# Reading a minibinder's interface with a MarR regulator

The binder covers a mostly helical surface of a MarR family transcriptional regulator from Jonesia. Histidines and small nonpolar side chains line one stretch, which leads past two aspartates to a patch of mixed greasy and charged residues.

Target: MNERARPQSTTQHAHVTVSLHHIVALIDAYADARLTADFGVSFSEYHVIAVLFDEEPTDVTGLASCLGISKAAVSKRLPSLVRSGLVTTNPDPDHGRRILITLTDQARAIVAQAAPQLEAEFHNTLADSGVDLTHLNTDLTRLIAILERTMTPQGEHS

Starting binder, 65 residues: SEEERAEAFLEALLEFSQGMLEKGYDIDKVEKLFKQQVKIYSEMNADDEVVRKGDERFSEFRRRQ

Co-folded model of the target and the binder:
Amino acid sequence: MNERARPQSTTQHAHVTVSLHHIVALIDAYADARLTADFGVSFSEYHVIAVLFDEEPTDVTGLASCLGISKAAVSKRLPSLVRSGLVTTNPDPDHGRRILITLTDQARAIVAQAAPQLEAEFHNTLADSGVDLTHLNTDLTRLIAILERTMTPQGEHS
Amino acid sequence: SEEERAEAFLEALLEFSQGMLEKGYDIDKVEKLFKQQVKIYSEMNADDEVVRKGDERFSEFRRRQ
């Protein structure tokens, strides 16, 4: 009898987490395709300039923290971002080897145009779907808050 | 290390790929999404090697299906 205490609930939870990851993957792929086609930037380039739009000027350490990647990865990416005309780097002679990163006017224009366009396209895609985005966002926000309270982030001790 | 992070990423992504197959998604569609996520990770982290490792790992994963 008690052998039955498990599978249905666990299976439903596993499907939700797979579905959430699948949705993010689909959104990322959609955004990458649209950003490339309409603005000539990849999703990963867009992510950097969108973060900088809110956080500039920042240094390599600050940008790495905001993006959740290593300082080494940021440092490796900077030359191509400069070559693409998306960012400018300026040494800070008063702070040793500190590099300040700011957006170019081109990158500012991309973020200002792309962010509302992508949001509108997402909403329009779902407009007649029967999905209530307000309730969905409420539930997702609540889930985020619960998970942040009850789960220890990876690397908390390191 | 960057190598350990990339391996952890690929392991997690293969686990989600398995979950998608268990939900009945087509393996060719799963592979397309897997490769797209590896491409984004590669670009975000400036890690070109993860693309080659990802292709190898998914080929092995596919053979086990």

Every structure and effect described here is computed, not measured. Each mutant is compared with its parent, the best design so far, and substitutions always refer to the binder.

## p.Glu43Ile

Is p.Glu43Ile better, worse or the same for binding?

Prediction: Worse. Glu43, in the binder's second helix, sits near the like-charged target Asp32 but hydrogen-bonds to target Ser44. Isoleucine offers neither charge nor that bond, and the mutant cannot be placed reliably. Removing the repulsion is apparently not enough.

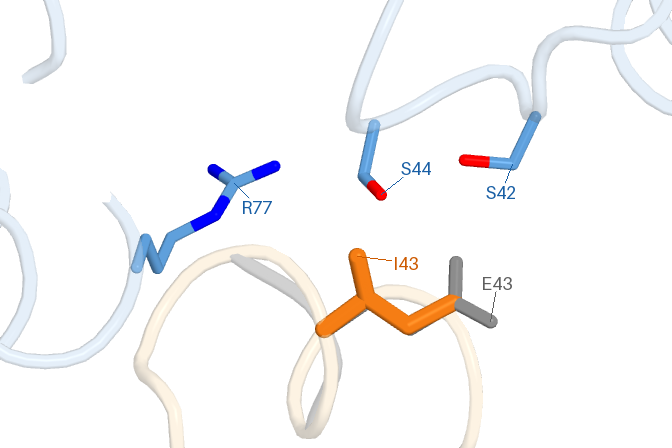
p.Glu43Ile overlaid on the parent's pose, with the old side chain gray, the new one orange, and target Ser42, Ser44 and Arg77 blue. Here and below, any dashes link polar atoms that lie close in one sampled model; the discussion ignores those that don't recur across predictions.

## p.Gln36Lys + p.Asn45Ile + p.Ala46Leu

Do these substitutions preserve, improve or reduce binding?

Prediction: Reduced. In the parent, Gln36 hydrogen-bonds to target Asp32, Asn45 grazes target Ile69 and Ala73, and loop residue Ala46 meets target Lys76. The mutant's placement is uncertain, and no single substitution can be blamed.

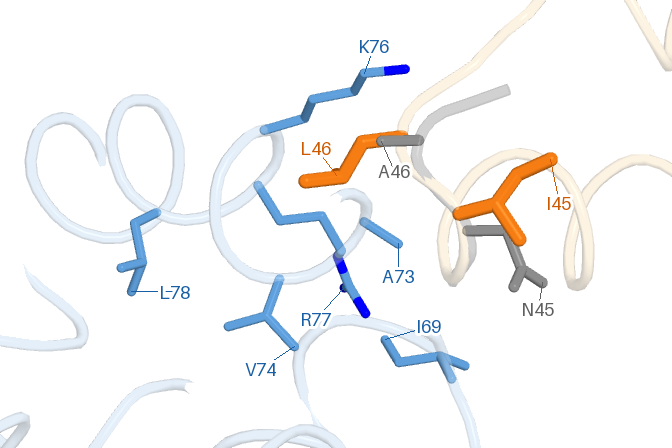
p.Asn45Ile and p.Ala46Leu overlaid on the parent's pose near target Ile69, Ala73 and Lys76.

## p.Gln37Phe

Claim: p.Gln37Phe makes a better binder. Agree or disagree?

Prediction: Disagree; it binds worse. Gln37, in the second helix, rests against target Ala25 and hydrogen-bonds to target Asp28. A phenyl ring cannot supply that bond, which may be why no dependable arrangement emerges.

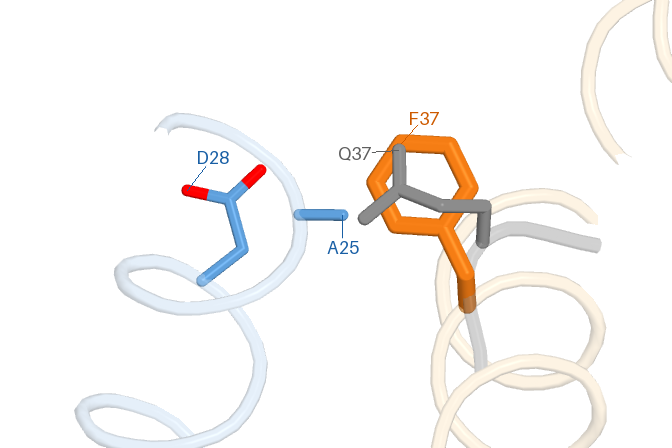
p.Gln37Phe beside target Ala25 and Asp28.

## p.Glu43Phe

Does p.Glu43Phe make the association less stable?

Prediction: No, it becomes far more stable. The ring lies against target Ser44, Glu45 and Arg77, the backbone hydrogen bond to Arg77 survives, and the repulsion from target Asp32 is gone. Since isoleucine also removed the charge, the broad, flat ring probably matters.

Elsewhere, binder Phe16 gains target Val18, Leu33 gains target Ala25, and Ser42 forms a backbone hydrogen bond with target Arg77, although Lys39 loses its salt bridge to target Asp32. This mutant becomes the parent.

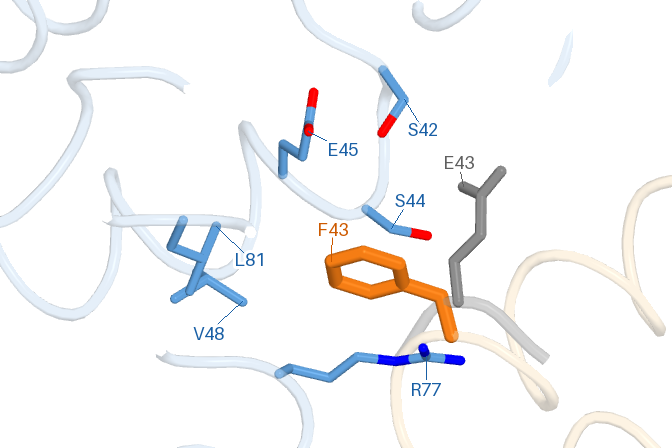
p.Glu43Phe among target Ser44, Glu45 and Arg77.

## p.Met44Val

Would p.Met44Val be worth keeping for binding?

Prediction: No, binding declines sharply. Met44 reaches from the second helix to target His47, Val48, Leu67 and Ile69. Short, branched valine probably cannot fill this largely nonpolar pocket, and the mutant has no trustworthy placement.

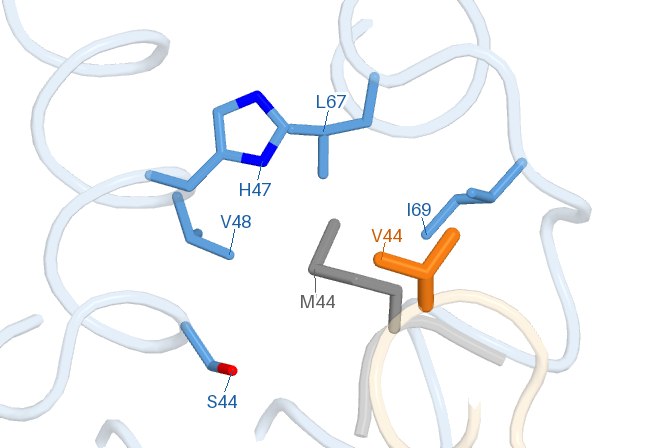
p.Met44Val facing target His47, Val48, Leu67 and Ile69.

## p.Asn45Gly

Would you call p.Asn45Gly a stronger or weaker binder?

Prediction: Much weaker. Asn45 only brushes target Ile69 and Ala73, so its contacts hardly explain why the docking becomes uncertain. Flexible glycine may loosen the end of the helix carrying binder Phe43 and Met44.

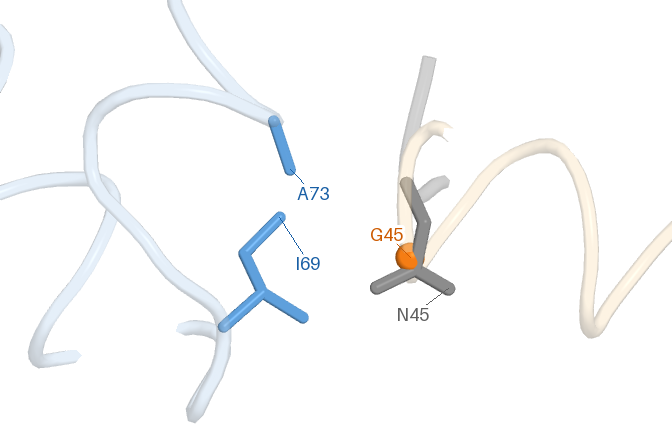
p.Asn45Gly near target Ile69 and Ala73.

## p.Met20Ile + p.Leu33Phe + p.Asp47Thr

Is this combination better, worse or the same for binding?

Prediction: Far worse. In the parent, Met20 leans on target His22, Leu33 fits against target Ala25 and Leu26, and Asp47 skims target Arg77. Reshaping the two nonpolar contacts could spoil the fit, but the mutant's position is too uncertain to tell.

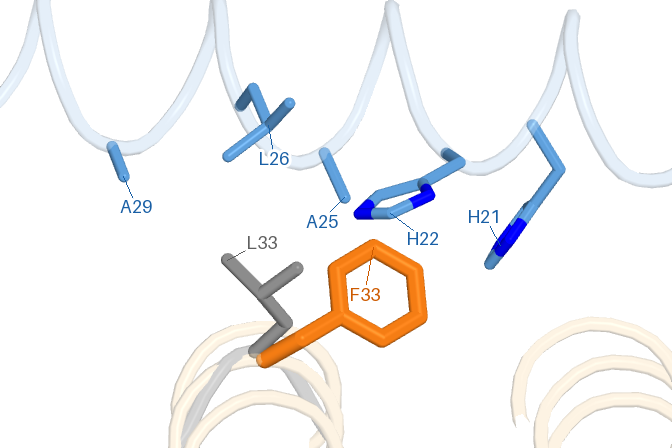
p.Leu33Phe overlaid on the parent's pose near target Ala25 and Leu26.

## p.Leu33Val + p.Gln37Asn + p.Asp48Asn

Is binding preserved, improved or reduced by this set?

Prediction: Greatly reduced, with no reliable docking. Shortening positions 33 and 37 may pull them away from target Ala25, Leu26 and Asp28. Asp48, in the third helix, also loses the charge behind its salt bridge to target Arg77. Any of these could contribute.

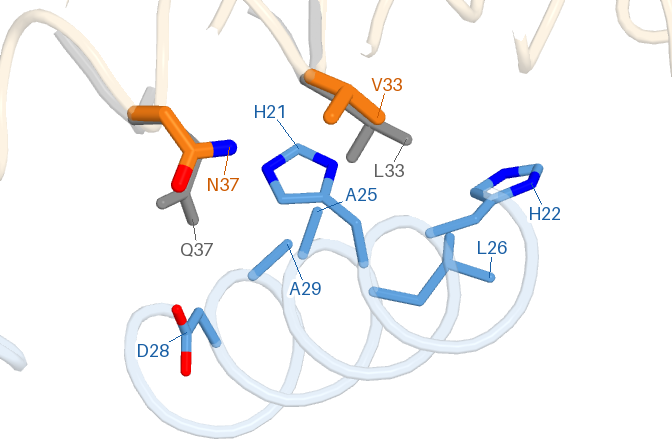
p.Leu33Val and p.Gln37Asn overlaid on the parent's pose near target Ala25, Leu26 and Asp28.

## p.Phe16Leu + p.Met20Phe + p.Glu22Asp

Claim: these first-helix substitutions improve binding. Agree or disagree?

Prediction: Disagree; it binds far worse. The parent's Phe16 covers target Val18 and His21, Met20 meets target His22, and Glu22 has no lasting partner. Moving the ring from position 16 to 20 may mismatch the surface, though the unresolved placement leaves the cause open.

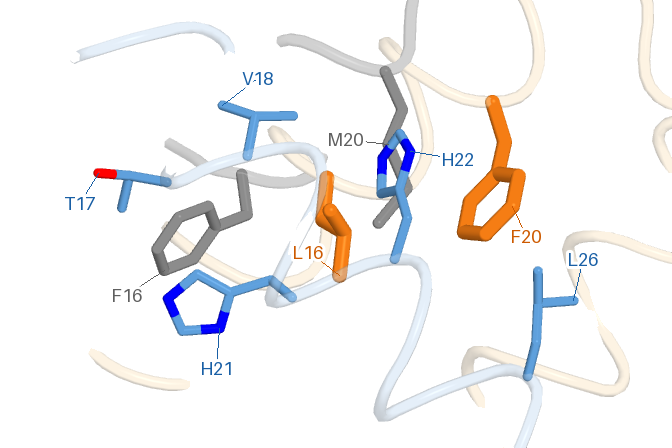
p.Phe16Leu and p.Met20Phe beside target Val18, His21 and His22.

## p.Leu13Lys + p.Ala46Thr + p.Asp48Glu

Do these substitutions destabilize the association?

Prediction: Yes, severely. The parent's Leu13 grazes target His21, Ala46 nestles against target Ala73, Lys76 and Arg77, and Asp48 pairs with that arginine. Added charge at 13, crowding at 46 or altered reach at 48 could each explain the lack of a convincing complex.

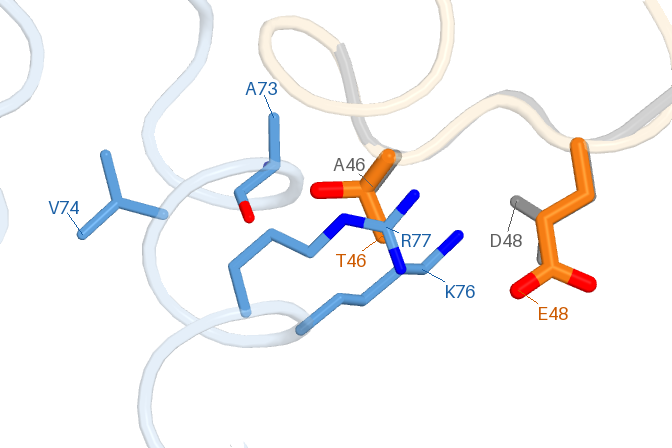
p.Ala46Thr and p.Asp48Glu overlaid on the parent's pose near target Ala73, Lys76 and Arg77.

## p.Phe43Met

Is p.Phe43Met worth adopting for binding?

Prediction: No, binding falls steeply. The ring that lay against target Ser44, Glu45 and Arg77 becomes a flexible chain, and the placement turns doubtful. Together with isoleucine, this suggests that the site wants aromatic shape beyond mere greasiness.

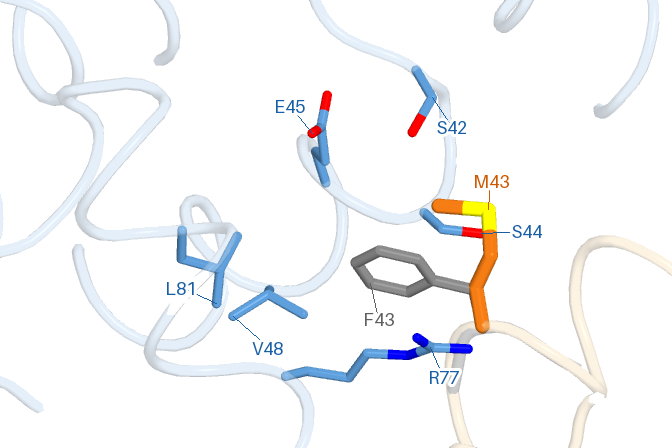
p.Phe43Met overlaid on the parent's pose near target Ser44, Glu45 and Arg77.

## p.Leu33Tyr

Does p.Leu33Tyr give a stronger or weaker binder?

Prediction: Much weaker, with no settled position. Tyrosine may be too bulky or polar where leucine meets target Ala25 and Leu26. The phenylalanine and valine mutants are consistent with a narrow fit here, though both carried other substitutions.

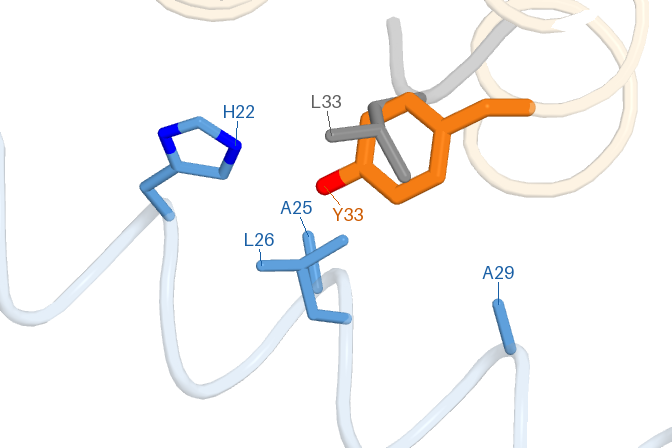
p.Leu33Tyr facing target Ala25 and Leu26.

## p.Phe16His

For binding, is p.Phe16His better, worse or the same?

Prediction: Far worse. Histidine still touches target His21 and even hydrogen-bonds to it, but loses the contact with target Val18. The new bond apparently cannot replace the coverage of a larger nonpolar ring.

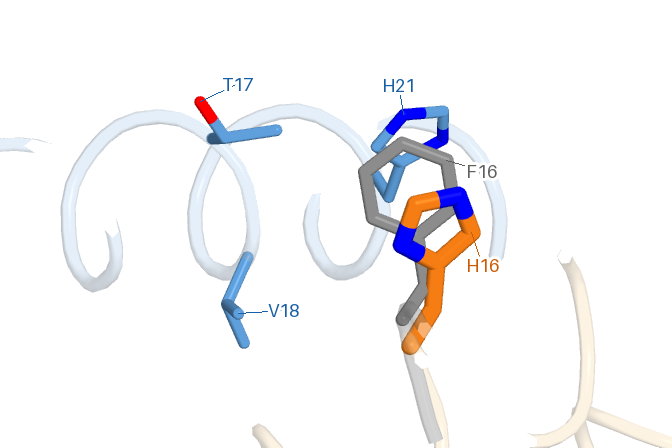
p.Phe16His beside target Thr17, Val18 and His21.

## p.Lys23Gln

Does p.Lys23Gln preserve, improve or reduce binding?

Prediction: Improved. Lys23, in the first helix, touches target His15 and Val18 and hydrogen-bonds to target Ser19, whereas glutamine keeps only Val18. These contacts do not explain the gain; perhaps a neutral side chain is easier to shield from water here. This mutant is the new parent.

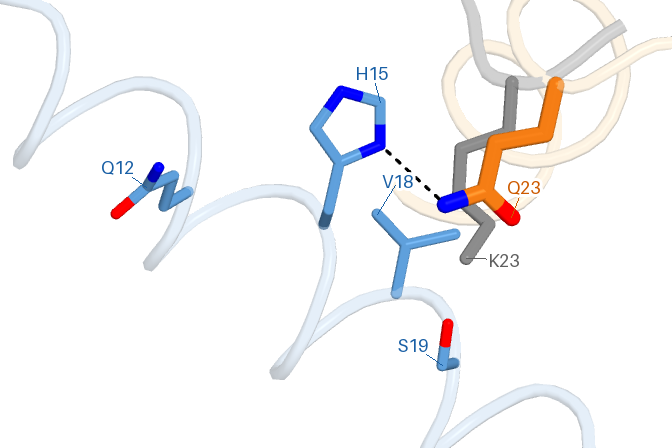
p.Lys23Gln near target His15, Val18 and Ser19.

## p.Glu15Tyr + p.Tyr25His + p.Gln36Asn

Claim: this combination binds better than its parent. Agree or disagree?

Prediction: Agree, it binds better. Position 15 has no persistent target contact before or after, and loop residue 25 stays against target His22. Asn36 keeps target Ala29 but lets go of Asp32, while binder Met44 adds target Ser44. No substitution can claim the credit alone, and all three are carried forward.

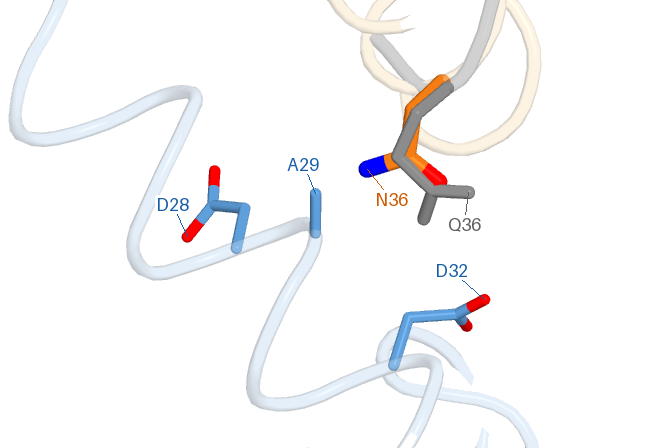
p.Gln36Asn near target Asp28, Ala29 and Asp32.

## p.Gln37Phe + p.Ala46Glu + p.Asp48Ala

Does this set make the association less stable?

Prediction: Yes, far less stable, and its geometry is uncertain. The side chains that bonded to target Asp28 and Arg77 are gone, and glutamate may crowd the spot Ala46 occupied beside target Lys76. Although p.Gln37Phe was unfavorable alone earlier, its share here is unknown.

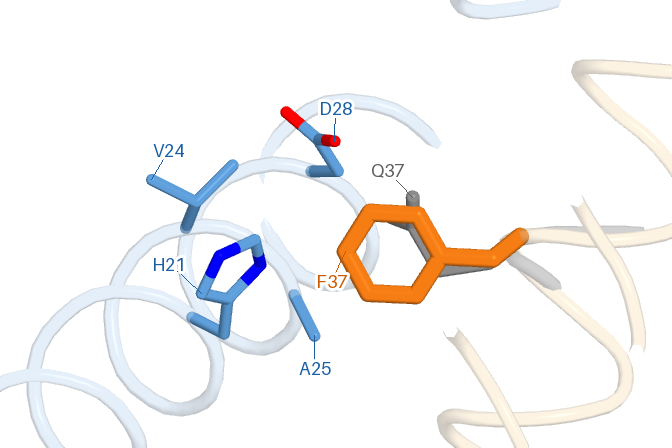
p.Gln37Phe overlaid on the parent's pose near target Ala25 and Asp28.

## p.Phe16Leu + p.Ile40Val + p.Ala46Gly

Would these substitutions be worth keeping for binding?

Prediction: No, binding declines greatly. Leu16 retains target Thr17, Val18 and His21, but Val40 loses target Asp28 and only skims target Phe43 and Ser44. Gly46 trades contacts with target Ala73, Lys76 and Arg77 for a backbone hydrogen bond to Lys76, and binder Met44 loses target Ser44. Three smaller side chains probably leave the interface underfilled.

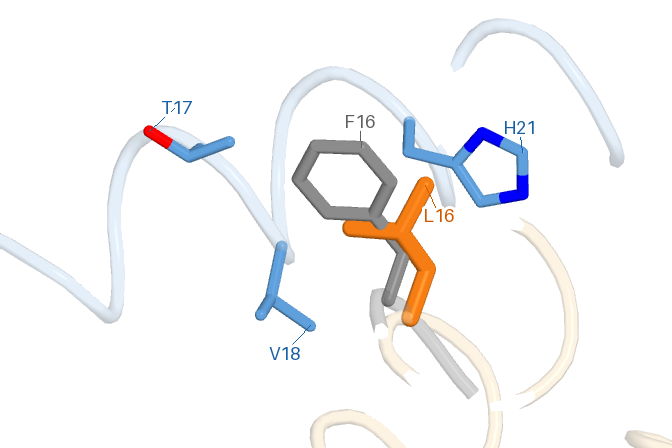
p.Phe16Leu beside target Thr17, Val18 and His21.

## What this target wants

The best design carries p.Glu15Tyr + p.Lys23Gln + p.Tyr25His + p.Gln36Asn + p.Glu43Phe. It is predicted to bind far better than the start, with a confidently modelled interface in which binder Lys39 again pairs with target Asp32.

Final binder: SEEERAEAFLEALLYFSQGMLEQGHDIDKVEKLFKNQVKIYSFMNADDEVVRKGDERFSEFRRRQ

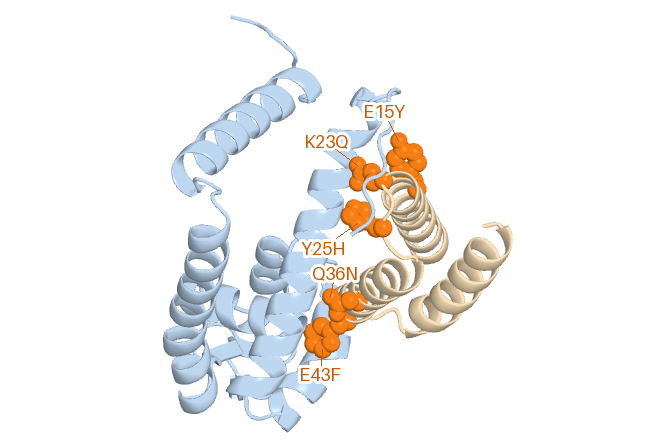
The final complex, with the target pale blue, the binder pale orange and the substituted side chains as orange spheres.

The predictions favor an aromatic ring at binder position 43, against target Ser44, Glu45 and Arg77, and a long nonpolar methionine at 44, reaching target Val48, Leu67 and Ile69. They also favor binder Phe16 over target Val18 and His21, Leu33 against target Ala25 and Leu26, a hydrogen-bonding Gln37 facing target Asp28, and neutral glutamine at 23. Binder Met20, Ile40, Ala46 and the Asp48 salt bridge to target Arg77 look worth retaining, though they were only changed in combinations.

The predictions disfavor aliphatic or acidic replacements at 43, valine at 44, glycine at 45, histidine at 16, and bulky rings at 33 or 37. On this surface, a well-fitted side chain seems to count for more than an extra hydrogen bond.